Editing a nanobody against a LacI family regulator

The target is a LacI family transcriptional regulator from Burkholderiales.

Target sequence: MSEMFNPPHPGETLREDVLPSLGLQVGEVADQLGVSRVTFSRVLNGRAGISPEMALRLEKWLGEERGGSAAAWLAQQAAYDLWQARKASKGRIARVKRLKTAVNGEGLALTM

Starting nanobody, numbered sequentially: QVQLVESGGGLVQAGGSLRLSCAASGFELLFYYRHWYRQAPGKEREWVAAIRPSGKKKHYADSVKGRFTISRDNAKNTVYLQMNSLKPEDTAVYYCNVSNGFFAFGAENYWGQGTQVTVSA

This is the structural model for those sequences.
Amino acid sequence: MSEMFNPPHPGETLREDVLPSLGLQVGEVADQLGVSRVTFSRVLNGRAGISPEMALRLEKWLGEERGGSAAAWLAQQAAYDLWQARKASKGRIARVKRLKTAVNGEGLALTM
Amino acid sequence: QVQLVESGGGLVQAGGSLRLSCAASGFELLFYYRHWYRQAPGKEREWVAAIRPSGKKKHYADSVKGRFTISRDNAKNTVYLQMNSLKPEDTAVYYCNVSNGFFAFGAENYWGQGTQVTVSA
């Protein structure tokens, strides 16, 4: 299955979609999340990722009814990181050989 | 329970247009991204388009840019795919997807059952 091209950093989701829909300023959100404004601003600007602790804070803050589970925030972060890694390491990954084992003898590949 | 129902598929001649709809029901989906995917016979499912929760930014696969438009109506909890200038290679089952992320896998995501689009030469 092909995936969405160039998924945004989850901080962009917060800055562009979440905060505007709630009508809150960055400082208000940082205070409600219990983090410094600097810490939160780095996430919003893509300078820091969503840590597991930040994901838990966002989950508690938004609640189940808004669909902001910690797992969902971490998945968005992983999607961003994976896309960036695929782009940055395309040539290096292409050199990785398909798994081979001695089970099927010399020079064999596993049959699917 | 989140449920997604696609509609609007059908048979159309090349150059024609169709509008697909995806109605969602369940809990509030304000922060969920809405996607369209498609799967032609014998091929892997491929991503087609996405719209962010606010509706302000839309993304398209290169193969459909300029021909397809994704949109949403949050009051009806519905997402649309307007397909213009259809080509035979657009023939596929079209699926809508709702996720709290940009991948169709991972934490929270939901799929519809699909709607068939067939474009005749």

All structures and binding outcomes here were computed, and none was measured.

With R52Y, in round 1, predicted binding weakened. Arg52 in CDR2 had formed salt bridges with the target's Glu12 and Asp17 and lain against its Glu16. The tyrosine variant could not be placed reliably, probably because a neutral ring cannot replace a positive charge beside this acidic helix.

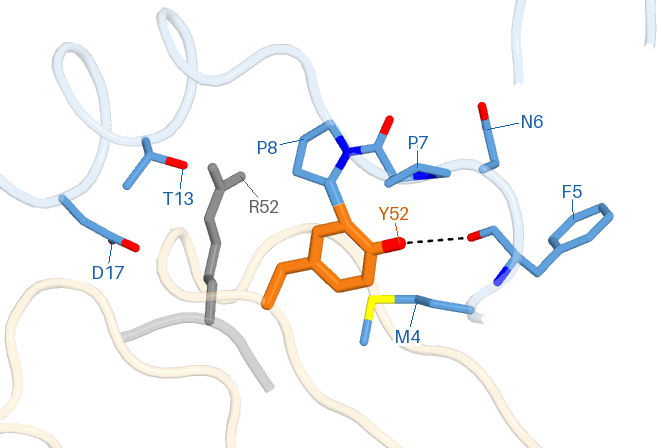
R52Y near target Thr13 and Asp17, with the old side chain gray, the new one orange and target residues blue. These views use one predicted model apiece and draw its polar contacts as dashes; the text goes by what most predictions agree on, which may be fewer bonds.

In the Y33N variant of round 2, the modelled association was weaker than in the starting design. Tyr33 in CDR1 had hydrogen-bonded to the target's Thr13. Asparagine can also make hydrogen bonds, but it may have lacked the reach and bulk needed here, and its binding geometry remained uncertain.

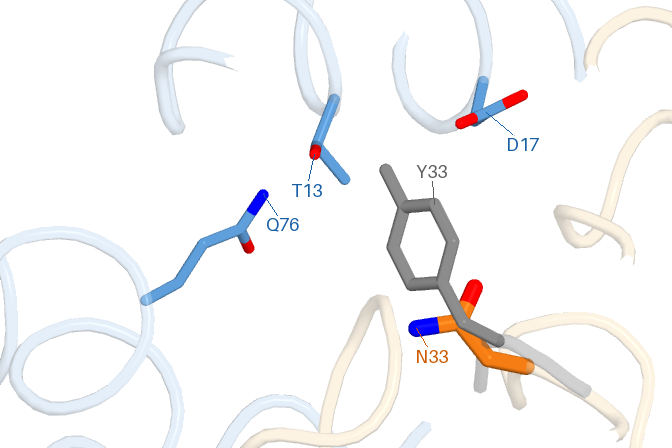
Y33N with target Thr13, Asp17 and Gln76.

In round 3, E28T+F105H was predicted to favor complex formation. Position 28 in CDR1 only grazed the target before and after, while His105 in CDR3 gave up the phenylalanine's contact with target Glu3. Elsewhere, the binder's Ala61 and Asp62 met target Phe5. These contacts did not clearly explain the gain. Both edits were carried forward.

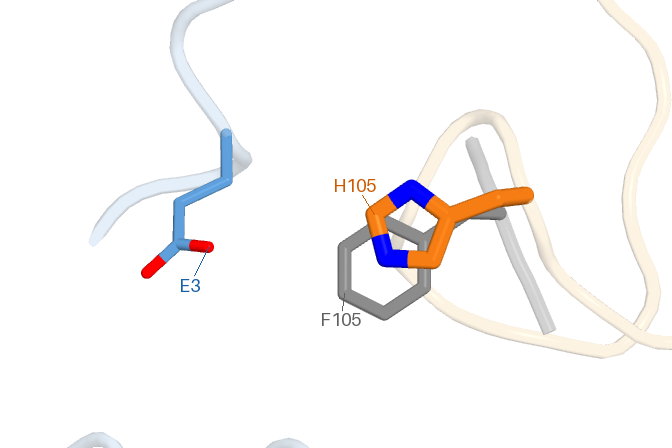
F105H beside target Glu3.

Once the binder acquired F31N+N100R in round 4, the complex was expected to be far less stable. Phe31 in CDR1 had rested against the target's Val18, Leu62 and Arg66, and Asn100 in CDR3 had touched its Ala72 and hydrogen-bonded to its Gln76. No dependable arrangement emerged. Losing the ring or adding a long, charged side chain could each have been costly.

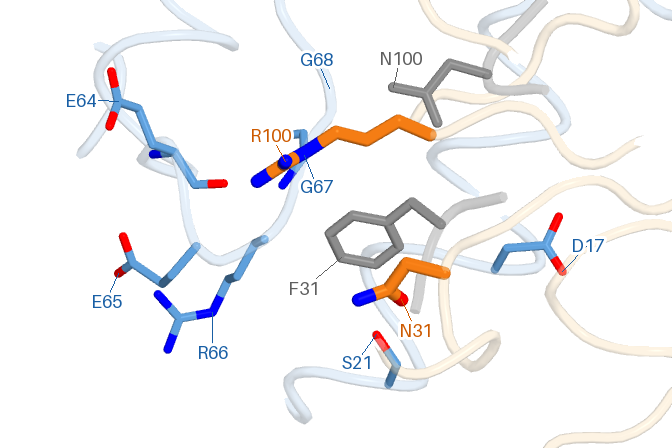
F31N+N100R laid onto the earlier design's pose, with target Asp17, Ser21 and Glu64 through Gly68.

The predicted effect of L30V+Y33W+P53L+N100L in round 5 was a large improvement in target engagement. Trp33 kept the hydrogen bond to target Thr13 and added contacts with Met4 and Pro8. Leu100 traded the asparagine's bond to target Gln76 for a seat against Gly68, Ala72 and Trp73. In CDR2, Leu53 reached target Ser21 and bonded through its backbone to Asp17, which the proline had merely touched. Position 30 remained peripheral. More nonpolar burial plausibly helped, though no single edit could be credited. This became the best design so far.

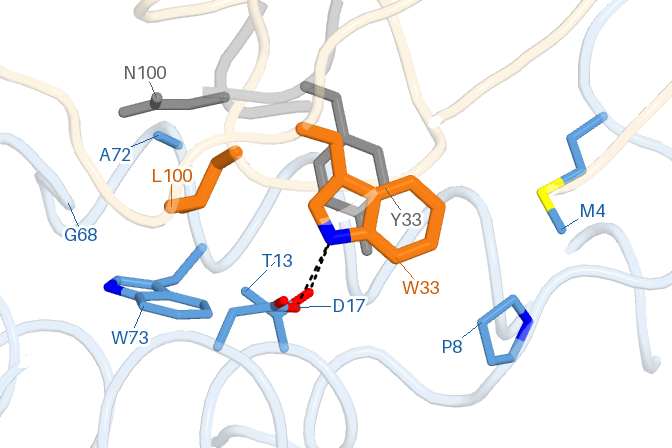
Y33W and N100L with target Met4, Pro8, Thr13, Gly68, Ala72 and Trp73.

With F31N alone, in round 6, predicted binding weakened sharply. Phe31 had filled a site lined by the target's Asp17, Val18, Leu62 and Arg66, whereas asparagine made no lasting contact. Hydrogen bonds from the binder's Trp33, Phe102 and Phe103 also disappeared. The large hydrophobic ring therefore seemed to anchor the surrounding loops.

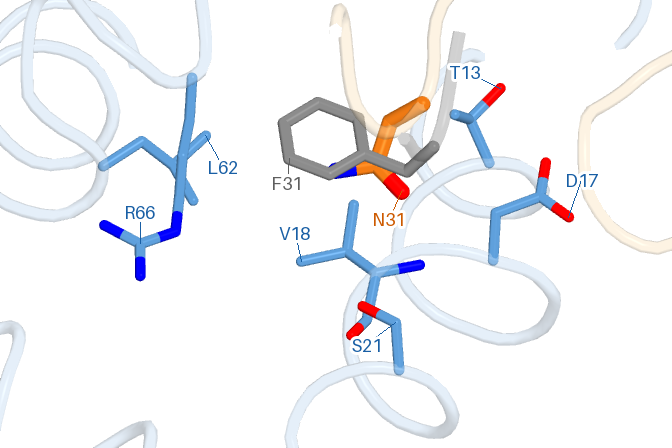
F31N with target Asp17, Val18, Leu62 and Arg66.

In the K57E+H59K+G101T+F103L variant of round 7, modelled binding was much weaker than in the best design so far. Lys57 in CDR2 had paired with the target's Glu12 and Glu16, and glutamate instead put like charges together. In CDR3, Leu103 kept target Glu3 but lost the ring's contacts with Ala75, Gln76 and Ala79. Lys59 gained a hydrogen bond to the backbone of target Asn6, and Thr101 met target Ala72 and Ala75. Repulsion and lost packing may have outweighed these additions.

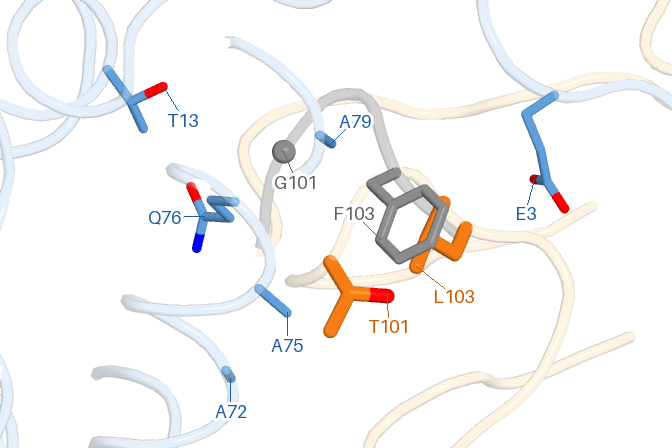
G101T and F103L with target Glu3, Ala72, Ala75, Gln76 and Ala79.

In round 8, F31P+L53N was predicted to strongly disfavor complex formation, and the binder's placement became unreliable. Proline removed the ring beside target Val18 and Leu62, and asparagine replaced the leucine lying against target Ser21. Given round 6, losing Phe31 could have been enough, so the effect of L53N remained unknown.

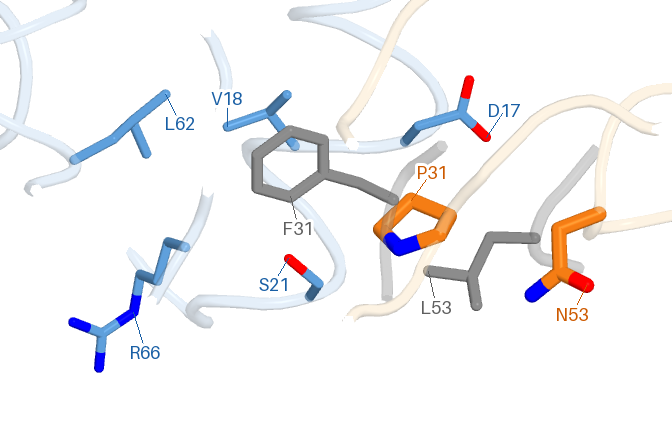
F31P+L53N with target Asp17, Val18, Ser21, Leu62 and Arg66.

With F31Q+L53D+L100G+F102I, round 9 gave a complex expected to be much less stable. The binder shifted, and Gln31 left the phenylalanine's site to hydrogen-bond with the target backbone at Gly67, Ser69 and Trp73. Asp53 had no persistent partner, Gly100 offered only a backbone bond to target Gln76, and Ile102 kept target Met4 and Pro7 but lost Ala79 and Tyr80. The new polar contacts apparently could not make up for the lost hydrophobic ones.

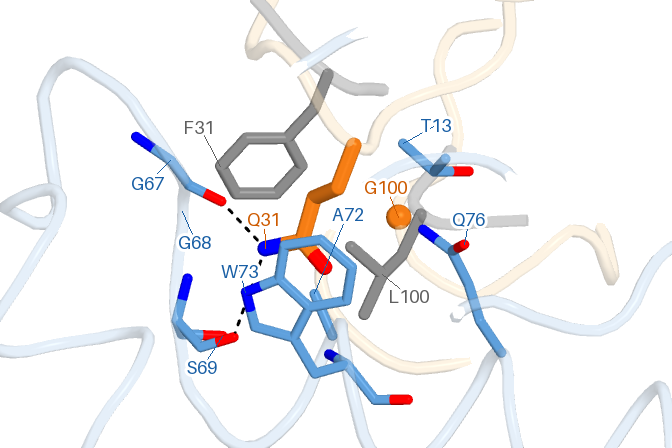
F31Q and L100G, with the old binder laid onto the new pose, near target Gly67, Ser69, Ala72, Trp73 and Gln76.

The computed effect of G101H in round 10 was a large drop in target engagement. Gly101 in CDR3 had sat close to the target's Thr13 and Gln76. Histidine met target Ala75, but the binder's Trp33 lost its bond to Thr13, as it had in the variant containing G101T. A side chain here may crowd the interface or restrict a loop shape that glycine allows.

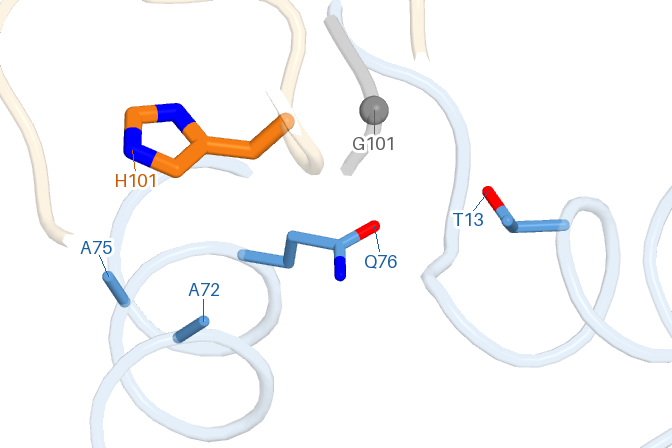
G101H with target Thr13, Ala72, Ala75 and Gln76.

With R52N+E108S, in round 11, predicted binding fell steeply. Arg52 had been bridging the target's Glu12, Glu16 and Asp17, while asparagine reached only Asp17, through a neutral hydrogen bond. Glu108 in CDR3 had hydrogen-bonded to target Gly68 and Ser69, which serine scarcely reached. Both edits shortened a side chain and removed its charge, and their costs could not be separated.

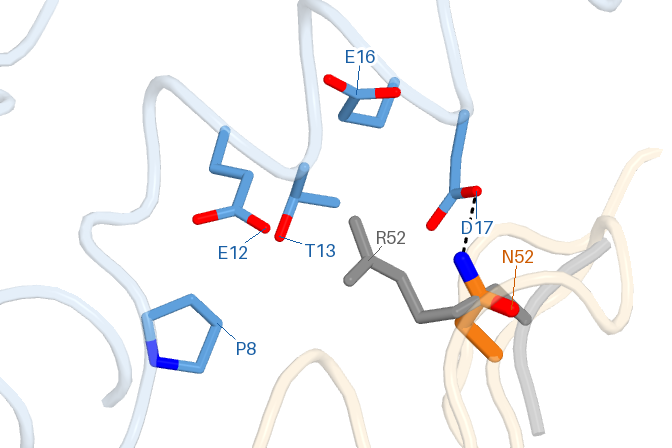
R52N with target Glu12, Glu16 and Asp17.

In the L29G+L100I variant of round 12, the modelled interaction was far weaker than in the best design so far. Ile100 retained target Gly68 and Ala72 but missed Trp73, perhaps because it branches nearer the backbone than leucine. Leu29 in CDR1 had hardly met the target, yet the nearby Phe31 and Tyr32 lost contacts, so glycine may have loosened that loop.

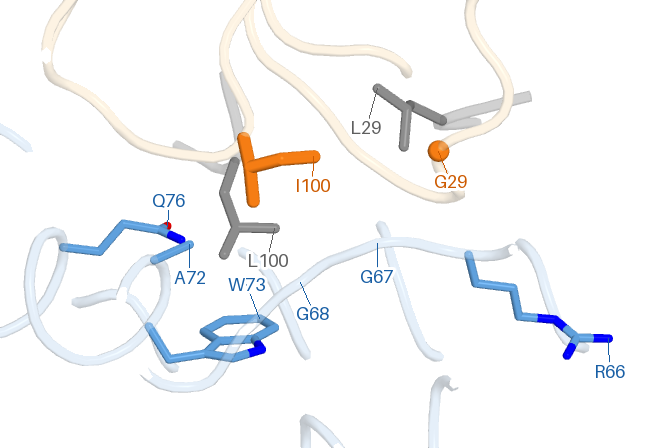
L29G+L100I with target Arg66, Gly67, Gly68, Ala72 and Trp73.

In round 13, R52S was predicted to greatly disfavor complex formation. Serine only brushed target Asp17 and made none of the arginine's salt bridges, and the binder's CDR1 also lost contacts. Together with R52Y, this single edit suggested that position 52 needed a long, positively charged side chain.

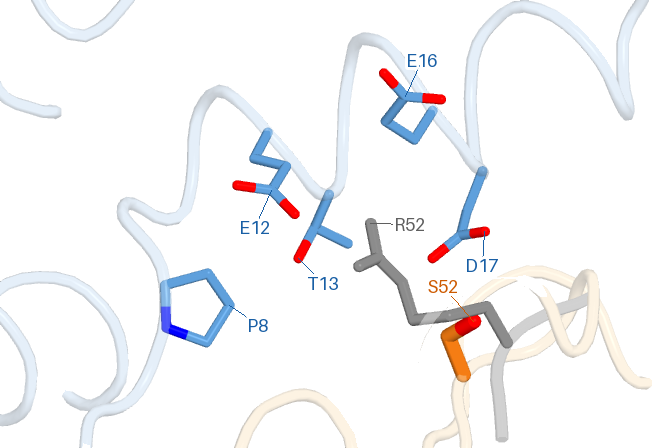
R52S with target Glu12, Glu16 and Asp17.

After the binder took on Y32E+R52S+L53W+E108D in round 14, the complex was expected to be far less stable. Glu32 in CDR1 lost the tyrosine's hold on target Gly67 and Gly68. Ser52 managed a hydrogen bond to target Asp17, while Trp53 kept target Ser21 but lost its backbone bond to Asp17. Asp108 preserved the charge without the contacts, hinting that length mattered there. Since R52S had been so costly alone, the other edits were hard to judge.

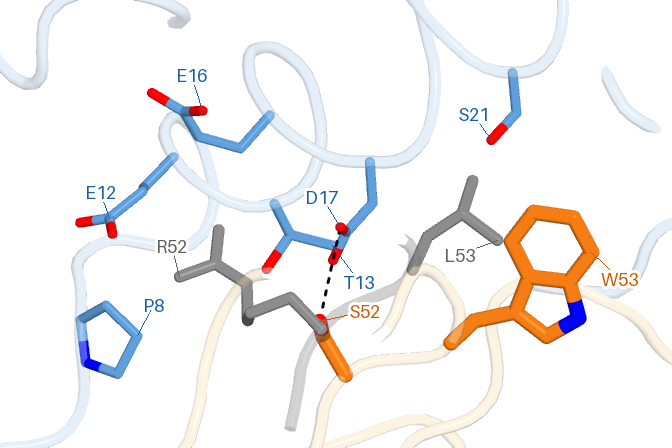
R52S and L53W with target Glu12, Glu16, Asp17 and Ser21.

The predicted effect of L100S+F102H in round 15 was a steep loss of target engagement. Ser100 largely withdrew from the leucine's site at target Gly68, Ala72 and Trp73. His102 lost target Ala79 and Tyr80 but hydrogen-bonded to the backbone of Pro8 and Gln76. Emptying the leucine's site was a plausible cause, though neither edit was tried alone.

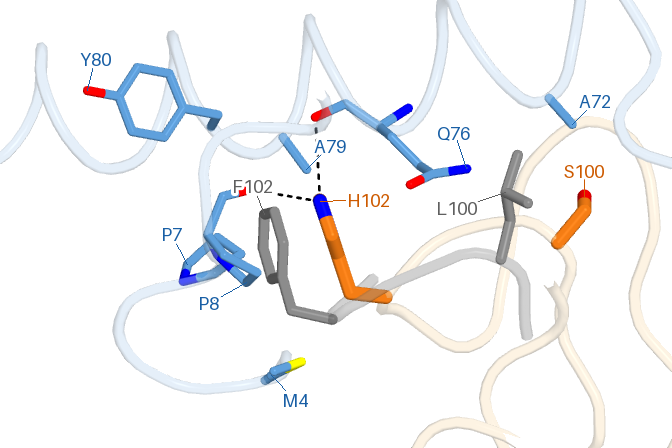
L100S+F102H with target Met4, Pro7, Pro8, Ala72, Gln76, Ala79 and Tyr80.

With F102A, in round 16, predicted binding improved. Phe102 in CDR3 had contacted the target's Met4, Pro7, Ala79 and Tyr80, and alanine kept only the backbone hydrogen bond to Gln76. However, the binder's Phe103 now reached target Pro7, Tyr80 and Trp83, and Leu100 gained a backbone bond to target Thr13. Removing one ring may have let its neighbor settle better, and unlike the isoleucine and histidine tried here, alanine came with Leu100 intact. The edit was kept.

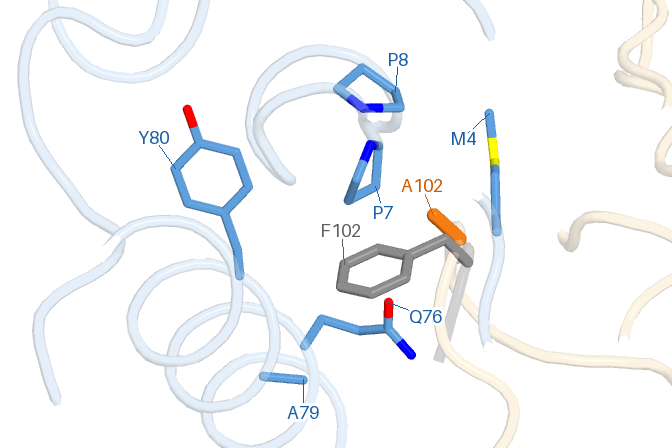
F102A with target Met4, Pro7, Pro8, Gln76, Ala79 and Tyr80.

The best design overall carried E28T+L30V+Y33W+P53L+N100L+F102A+F105H. It was predicted to bind far better than the start, with a confidently modelled interface.

Final sequence: QVQLVESGGGLVQAGGSLRLSCAASGFTLVFYWRHWYRQAPGKEREWVAAIRLSGKKKHYADSVKGRFTISRDNAKNTVYLQMNSLKPEDTAVYYCNVSLGAFAHGAENYWGQGTQVTVSA

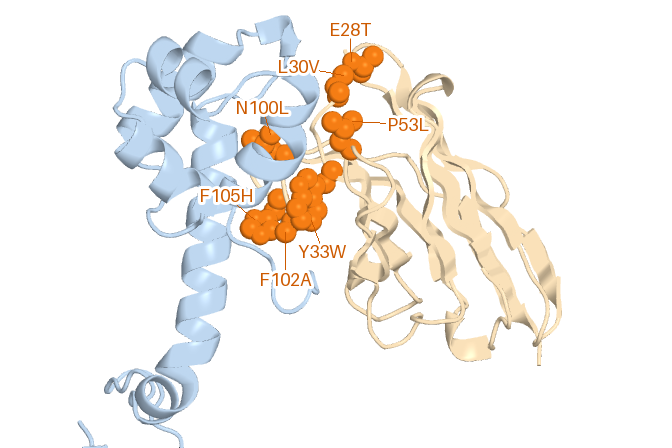
The final complex, with the target pale blue, the binder pale orange and side chains that differ from the start as orange spheres.

For this target, the predictions favor positive charge facing its Glu12, Glu16 and Asp17, supplied by the binder's Arg52 and Lys57. They favor a large hydrophobic ring at binder position 31, against target Val18 and Leu62, and a small residue at 102 beside Phe103, which covers the target helix from Gln76 to Trp83. Single edits support the choices at 31, 52 and 102, along with glycine at 101.

With less direct evidence, they favor tryptophan at binder position 33 bonding to target Thr13, leucine at 100 against target Trp73, and leucine at 53 beside target Ser21. The binder's Tyr32 and Glu108 hold the target loop from Gly67 to Ser69. Framework residues Tyr37, Glu44, Arg45, Trp47 and Trp111 cradle the target's N-terminus, though none was edited.

The predictions argue against neutral residues at binder position 52, negative charge at 57, small or polar residues at 31, 33 and 100, and added bulk at 101. Extra hydrogen bonds did not rescue the variants that gave up these anchors.